# Designing a nanobody against a GrpB family protein

The target, a GrpB family protein from Hyphomicrobiales: MKDEPAFNLVDTQDASLRAERLFNEVRLLVAAAVPIADIRHIGATAVPGCLTKGDLDIVVRVLADKFEQADQALSLLFPRNFGSIRTSTFSAFEDSAKAPHLGVQLVAIDGPHDFFHQFAEALKMSPELLQAYNELKMEFAGRDKTTYRRAKDAFIEKALAGYCRRK

The starting nanobody: QVQLQESGGGLVQPGGSLRLSCAASGSISKILLMGWYRQAPGKQREQVATIDRSGDVLYADSVKGRFTISRDNAKNTVYLQMNSLKPEDTAVYYCNANPTRYSPDGDISWGQGTQVTVSS

Folding the sequences together gives this model.
């Protein structure tokens, strides 16, 4: 049995539609609080055909000298995700009261964690990469999260190296 | 799995100092971020300080100037030097480590915690 929830293309389309509707609402809220941010829908629900649990993930990208201000502004809107790292160039928020579940990643542009939009774009532009990513998810379904996350980490590293070479 | 062993907690008078240590072992070759968090009774766990492998640090405002985080990458050990301790610093202090770069909520390991008590 793979991880819950189960994935398939029909569920993926429904998940993406629900995530996009919430994204349109949340993007306006975030833009009001952090006016010069680059706000993007990311993660599996942003990529057609990507297996997903249905969560909405967004990235809020800001210039490094605006990071602290943005972090304070977002902390007034969303609970912090204390299960995530927090640095001077990355912080995470979540809202489990949203449907679908909302994850918000704040990153400094060109910082060490400024990759979420690049990975989503790489998956959109390469059917072969997306298929490999879905196969990875299926291979690790039902296995412990630690093993899956390390395999995912290695996968993303290789995908970004290839993506950056093409740009 | 990463295992974390914490030490250095205890009872201290206001104005005193303590040094916490946290040694990481196990699958440690890629530990990129380590940090200290604390939780006082009835409160949520809060970040105190983090340090990445390159030495970049972040401190909570409440401890800036009083606490110093450092790490020894060869030993995969993080330290928290706590000076000018105040009663509001009383809490259980937890070490954490995250070896992944692209899964910030992924393989996060926590220690069991060490009590720091500052009493007048």
């Amino acid at each position: 049995m793979k991880d819950e929830p189960a994935f398939n293309l029909v569920d993926t389309q429904d998940a993406s539609l629900r995530a996009e509707r919430l994204f349109n609402e949340v993007r306006l809220l975030v833009a009001a609080a952090v006016p010069i941010a680059d706000i993007r829908h990311i993660g599996a629900t942003a990529v057609p055909g990507c297996l997903t649990k249905g969560d909405l993930d967004i990235v809020v990208r800001v210039l490094a000298d605006k990071f602290e201000q943005a972090d304070q502004a977002l902390s007034l809107l969303f609970p912090r995700n204390f299960g995530s790292i927090r640095t001077s160039t990355f912080s995470a928020f979540e809202d489990s009261a949203k449907a679908p579940h909302l994850g918000v990643q704040l990153v400094a542009i060109d910082g060490p964690h400024d990759f979420f939009h690049q990975f989503a774009e790489a998956l959109k532009m390469s059917p072969e990469l997306l298929q490999a990513y879905n196969e990875l998810k299926m291979e690790f379904a039902g296995r412990d999260k630690t093993t899956y996350r390390r395999a995912k980490d290695a996968f993303i590293e290789k995908a970004l190296a290839g993506y950056c070479r093409r740009k | 799995q990463v295992q974390l062993q914490e030490s250095g907690g205890g009872l201290v008078q206001p104005g005193g100092s303590l040094r916490l240590s946290c040694a990481a072992s196990g699958s440690i070759s890629k530990i990129l971020l380590m940090g200290w968090y604390r939780q006082a009774p009835g409160k949520q766990r809060e970040q105190v300080a983090t340090i990445d492998r390159s030495g970049d640090v972040l401190y909570a405002d409440s401890v800036k100037g009083r606490f110093t985080i450092s790490r020894d990458n060869a030993k995969n050990t993080v330290y928290l030097q706590m000076n000018s301790l105040k009663p509001e610093d009383t809490a259980v202090y937890y070490c954490n480590a995250n070896p992944t770069r692209y899964s910030p909520d992924g393989d996060i390991s926590w220690g069991q915690g060490t009590q720091v008590t500052v009493s007048s």

The binder's CDR3 lies between a target loop around I85 and a helical surface carrying F115, R149 and D153, while CDR1, CDR2 and the framework also meet that loop. Numbering is sequential along each chain.

All structures and effects of mutations here are inferred by computation, not measured. Each mutant is compared with the parent sequence, meaning the best design so far.

## CDR3 on the helical surface

Let's talk about Y to F at position 102. The binder's Y102 rests against target F115, D153, I156, E157 and L160, and its backbone hydrogen-bonds to D153. The mutation is predicted to hurt binding. Phenylalanine keeps these contacts, so they do not explain the cost of removing the hydroxyl.

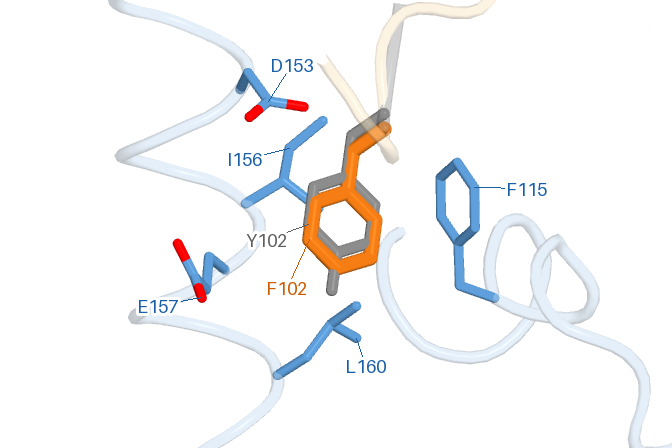
Y to F at position 102 beside target F115, D153, I156, E157 and L160, with the old side chain gray, the new one orange and target residues blue. Dashes in these pictures mark polar contacts in a single prediction; the discussion ignores those that don't recur across predictions.

Y to L at position 102 replaces the ring on that same patch with a branched side chain. The predicted effect is strongly detrimental. No reliable bound arrangement emerges, which suggests that hydrophobicity alone cannot substitute for a broad, flat ring.

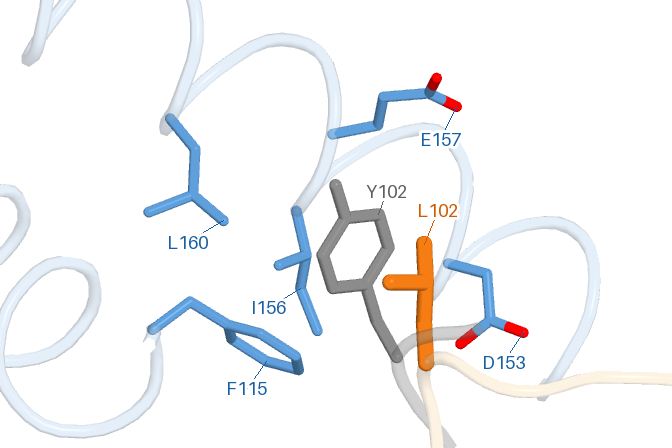
Y to L at position 102, with target F115, D153, I156, E157 and L160.

## Around the target's I85 loop

The next mutant combines L to Y at position 33 with I to L at position 108. In CDR1, L33 touches target I85 and T87; in CDR3, I108 touches S84. Given both mutations, the mutant is expected to surpass the parent in binding, and it becomes the parent sequence.

Y33 keeps the leucine's contacts and adds packing and a hydrogen bond with target H113, while L108 spreads across G83, S84 and I85. The binder's Y37 also gains a hydrogen bond to the S84 backbone, although R101 loses one to P112. Fuller coverage of the loop may help, but neither mutation can be credited alone.

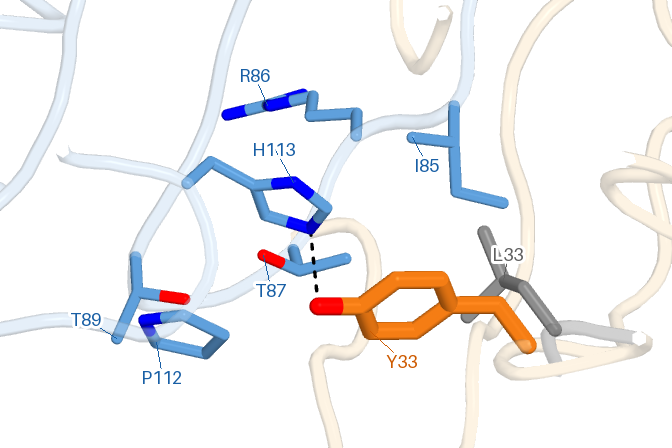
L to Y at position 33, with target I85, R86, T87, T89, P112 and H113.

## Near the target's D153 and E157

Y to F at position 102 returns in this new background, where the tyrosine still covers the patch from F115 to L160. Binding is expected to stay about level with the parent. The ring again keeps its contacts. The hydroxyl's value apparently depends on the surrounding sequence, and Y102 stays.

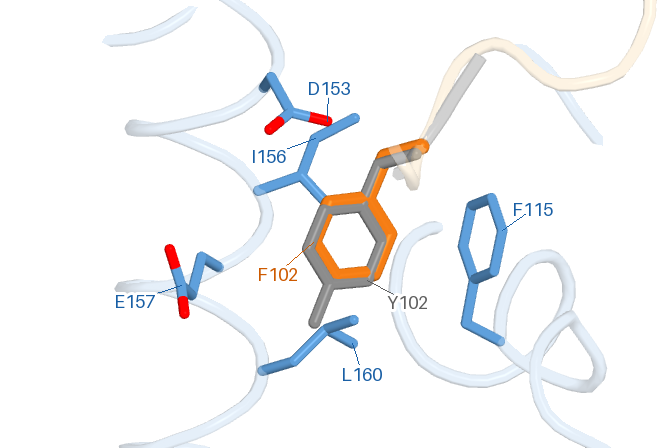
Y to F at position 102, with target F115, D153, I156, E157 and L160.

When it comes to K to N at position 30, which removes a CDR1 lysine forming salt bridges with target D153 and E157, predicted binding stays roughly where it was. Asparagine makes no lasting target contact. Surface salt bridges often yield little because water competes for the charges, which may apply here. The parent keeps K30.

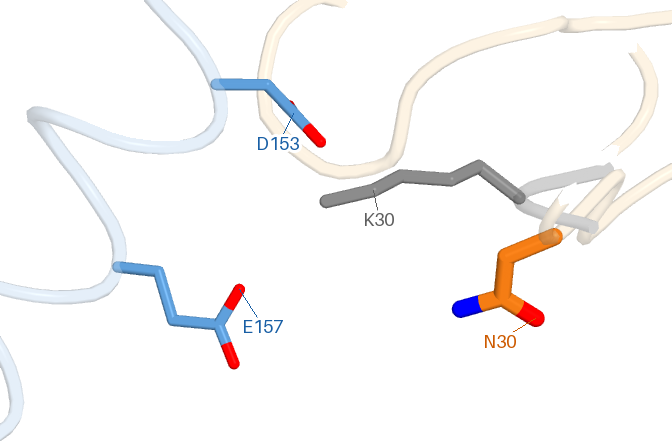
K to N at position 30, with target D153 and E157.

## The I85 loop and its neighbors

Let's talk about Y to T at position 33, where the tyrosine touches target I85 and T87 and hydrogen-bonds to H113. This is predicted to help binding, and T33 joins L108 in the parent sequence. Threonine retains I85 and T87 but gives up H113, and hydrogen bonds from the binder's Y37 and D56 also disappear. These losses do not explain the gain; perhaps a compact side chain fits more easily against the loop.

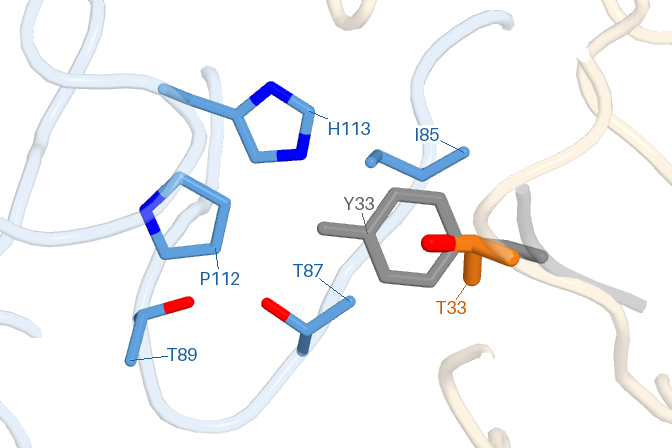
Y to T at position 33, with target I85, T87, T89, P112 and H113.

L to V at position 58 shortens a CDR2 side chain lying against target R86 and T87. The predicted effect is detrimental. Valine touches T87 and S88 but misses R86, and the binder's T33 loses T87. Leucine's extra reach probably lets it cover the nonpolar stem of the arginine.

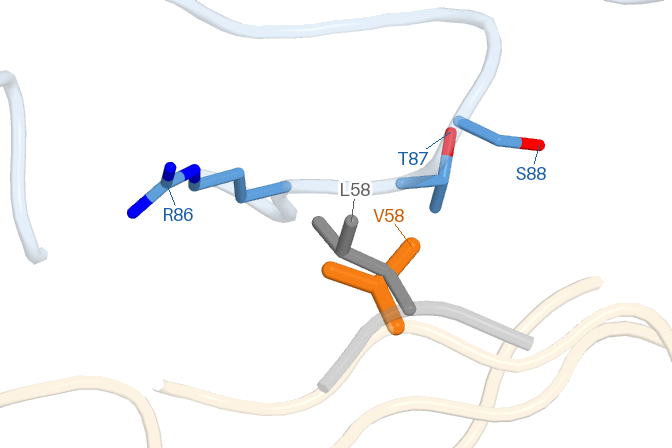
L to V at position 58, with target R86, T87 and S88.

Given N to Y at position 98, which enlarges a CDR3 residue touching target I85, the mutant is expected to fall far short of the parent. Tyrosine still touches I85, but the binder loses the K30 salt bridges and the hydrogen bond from the D105 backbone to target N81. The bulky ring may displace neighboring binder loops.

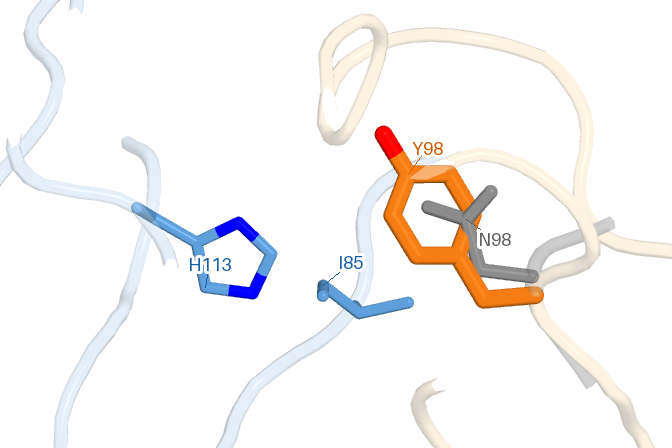
N to Y at position 98, with target I85 and H113.

Next come L to I at position 32 and V to I at position 57, whose original side chains only graze target H113 and S88, respectively. Binding is expected to remain about level. I32 has no persistent contact and I57 still only brushes S88, so both seem too peripheral for these conservative mutations to matter. Neither is kept.

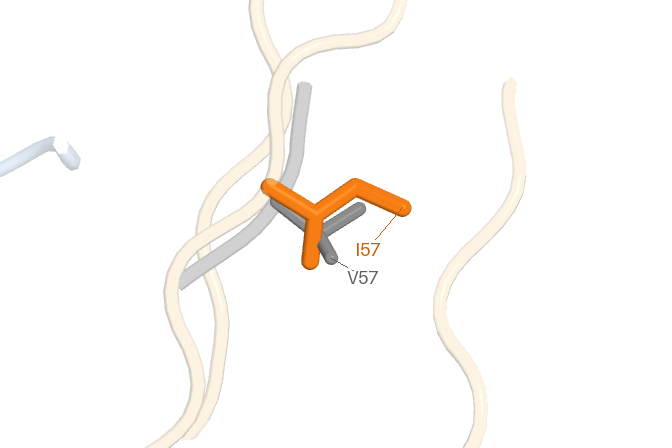
V to I at position 57, with no target residue close enough to be drawn.

## Along CDR3

Now take P to F at position 104. The binder's proline nestles among target I85, F90, H113, F115 and F116, with backbone hydrogen bonds to S84 and I85. Predicted binding gets worse. Phenylalanine touches the same side chains but loses those hydrogen bonds, despite new bonds from neighboring residues to R149 and D153. Proline's rigidity probably holds the backbone in position against the target loop.

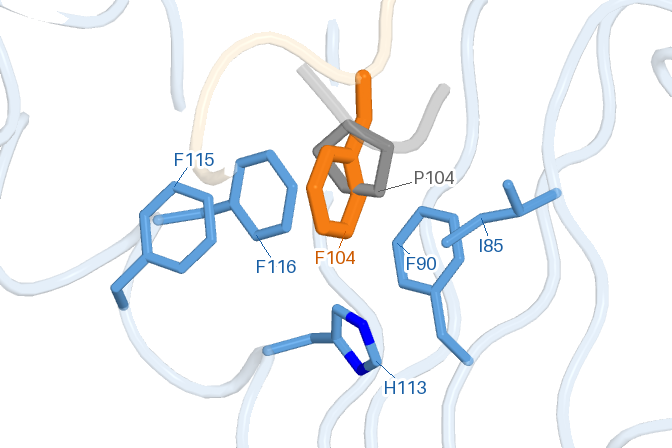
P to F at position 104, with target I85, F90, H113, F115 and F116.

Let's talk about V in place of Y at position 102, the ring spanning target F115, D153, I156, E157 and L160. This is predicted to hurt binding severely. Valine no longer reaches E157 or L160, and the backbone hydrogen bonds from positions 101 and 102 to D153 are lost. As with leucine, a smaller aliphatic group seems unable to anchor this part of CDR3.

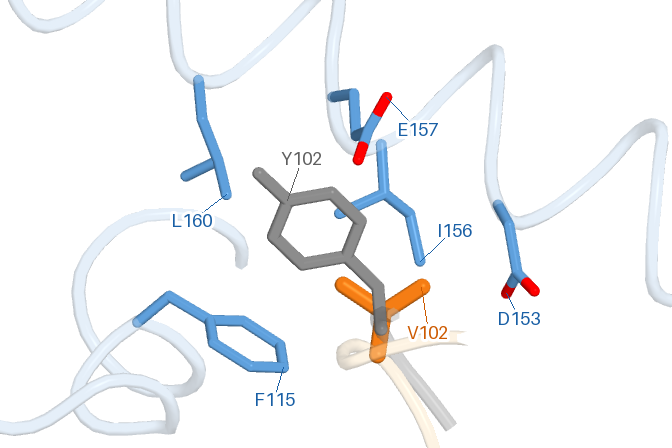
Y to V at position 102, with target F115, D153, I156, E157 and L160.

D to E at position 107 lengthens an acidic side chain resting against target R149. The predicted effect is about neutral, and D107 stays. Glutamate forms a salt bridge with R149, but the binder's P104 loses its backbone hydrogen bond with I85. The gain and loss may offset each other.

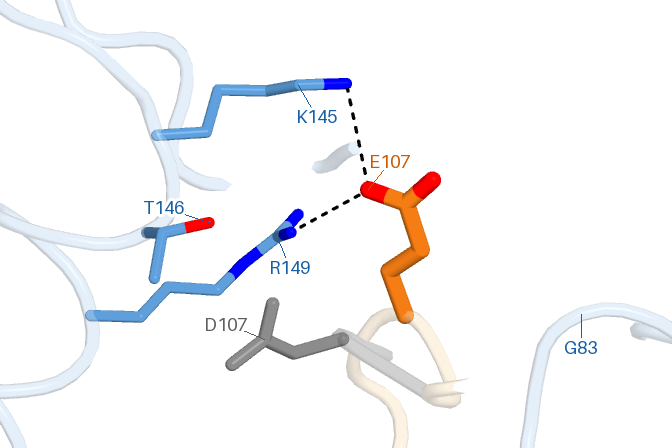
D to E at position 107, with target G83, K145, T146 and R149.

The binder's D105 touches target Q105 and hydrogen-bonds through its backbone to N81. Given D to Y at position 105, the mutant is expected to fall short of the parent. Tyrosine adds contact with F116, but the N81 bond goes and the binder's P104 loses F115. The ring may gain its contact by unsettling the neighboring proline.

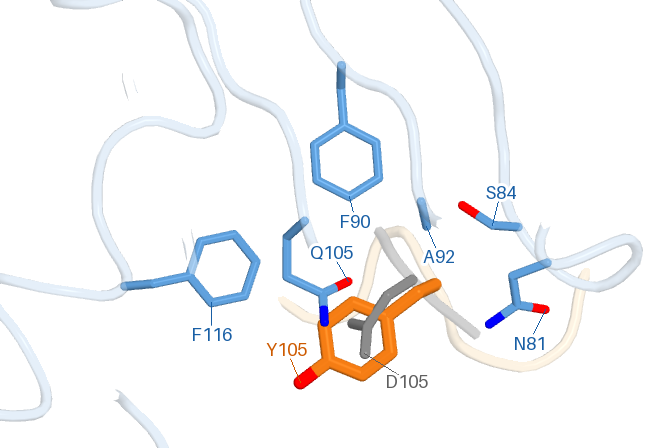
D to Y at position 105, with target N81, S84, F90, A92, Q105 and F116.

Another mutant pairs Y to L at position 102 with S to T at position 103. The tyrosine covers the F115 to L160 patch, whereas the serine only skims target R149 and D153. Binding is expected to decrease sharply. The model finds no dependable placement for the binder. Leucine alone did the same earlier, so losing the ring is the likely cause, and the effect of threonine remains unknown.

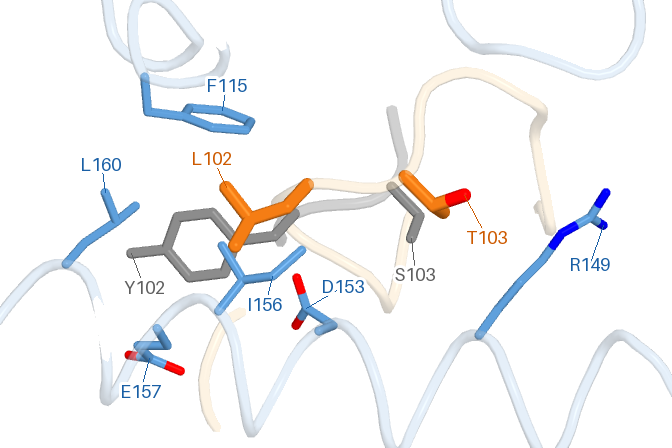
Y to L at position 102 and S to T at position 103, with target F115, R149, D153, I156, E157 and L160.

When it comes to S to Q at position 103, lengthening that serine near target R149 and D153, predicted binding gets better. Glutamine hydrogen-bonds to the R149 backbone and lies against R149 and K152. The binder's R101 also regains its bond to the P112 backbone, and D107 forms a salt bridge with K145. A longer polar side chain seems to bridge a gap that serine leaves open. Q103 enters the parent sequence.

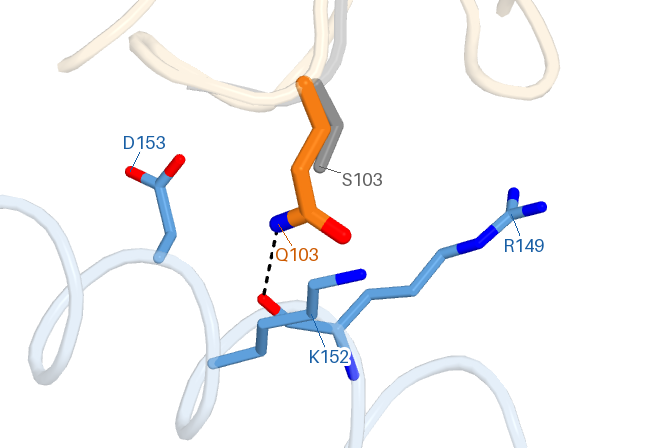
S to Q at position 103, with target R149, K152 and D153.

## CDR1 beside the target's P112 and H113

Let's talk about L to M at position 32, where leucine now rests on target P112 and H113. Predicted binding hardly changes, and L32 stays. Methionine makes no stable contact, while the binder's Q103 gains a hydrogen bond to D153 and K30 loses its salt bridge to E157. As with isoleucine, packing here appears dispensable.

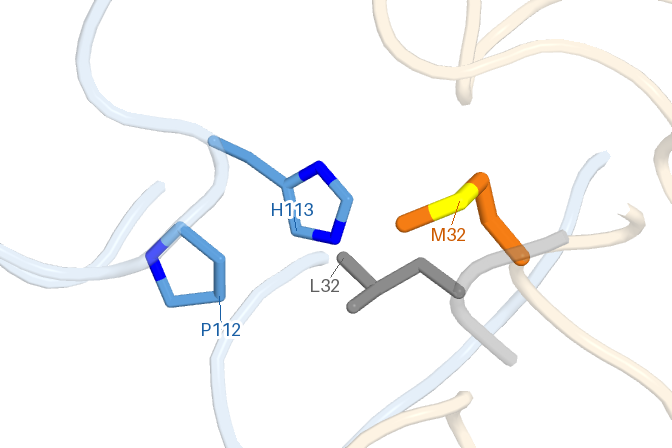
L to M at position 32, with target P112 and H113.

## What this target wants

The best design overall: QVQLQESGGGLVQPGGSLRLSCAASGSISKILTMGWYRQAPGKQREQVATIDRSGDVLYADSVKGRFTISRDNAKNTVYLQMNSLKPEDTAVYYCNANPTRYQPDGDLSWGQGTQVTVSS

It carries T33, Q103 and L108, has a confidently modelled interface, and is predicted to bind far better than the starting nanobody.

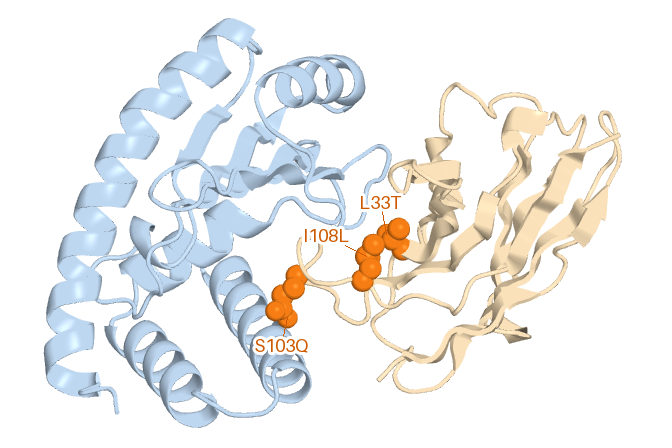
The final complex, with the target pale blue, the binder pale orange and side chains that differ from the start as orange spheres.

The predictions favor an interface carried by CDR3. Binder position 102 needs an aromatic ring over target F115, I156 and L160, with tyrosine the safer choice. Position 103 favors glutamine reaching R149 and K152, and position 104 favors proline between I85 and the aromatic cluster.

Along the target's I85 loop, the predictions favor compact threonine over tyrosine at binder position 33, and leucine over valine at 58. Leucine at 108 fits, though it is never tested alone. Positions 30, 32, 57 and 107 tolerate the mutations tried.

The predictions argue against aliphatic replacements at 102 and bulky rings at 98, 104 or 105, where preserving the shape and backbone hydrogen bonds of CDR3 appears to matter more than adding hydrophobic surface.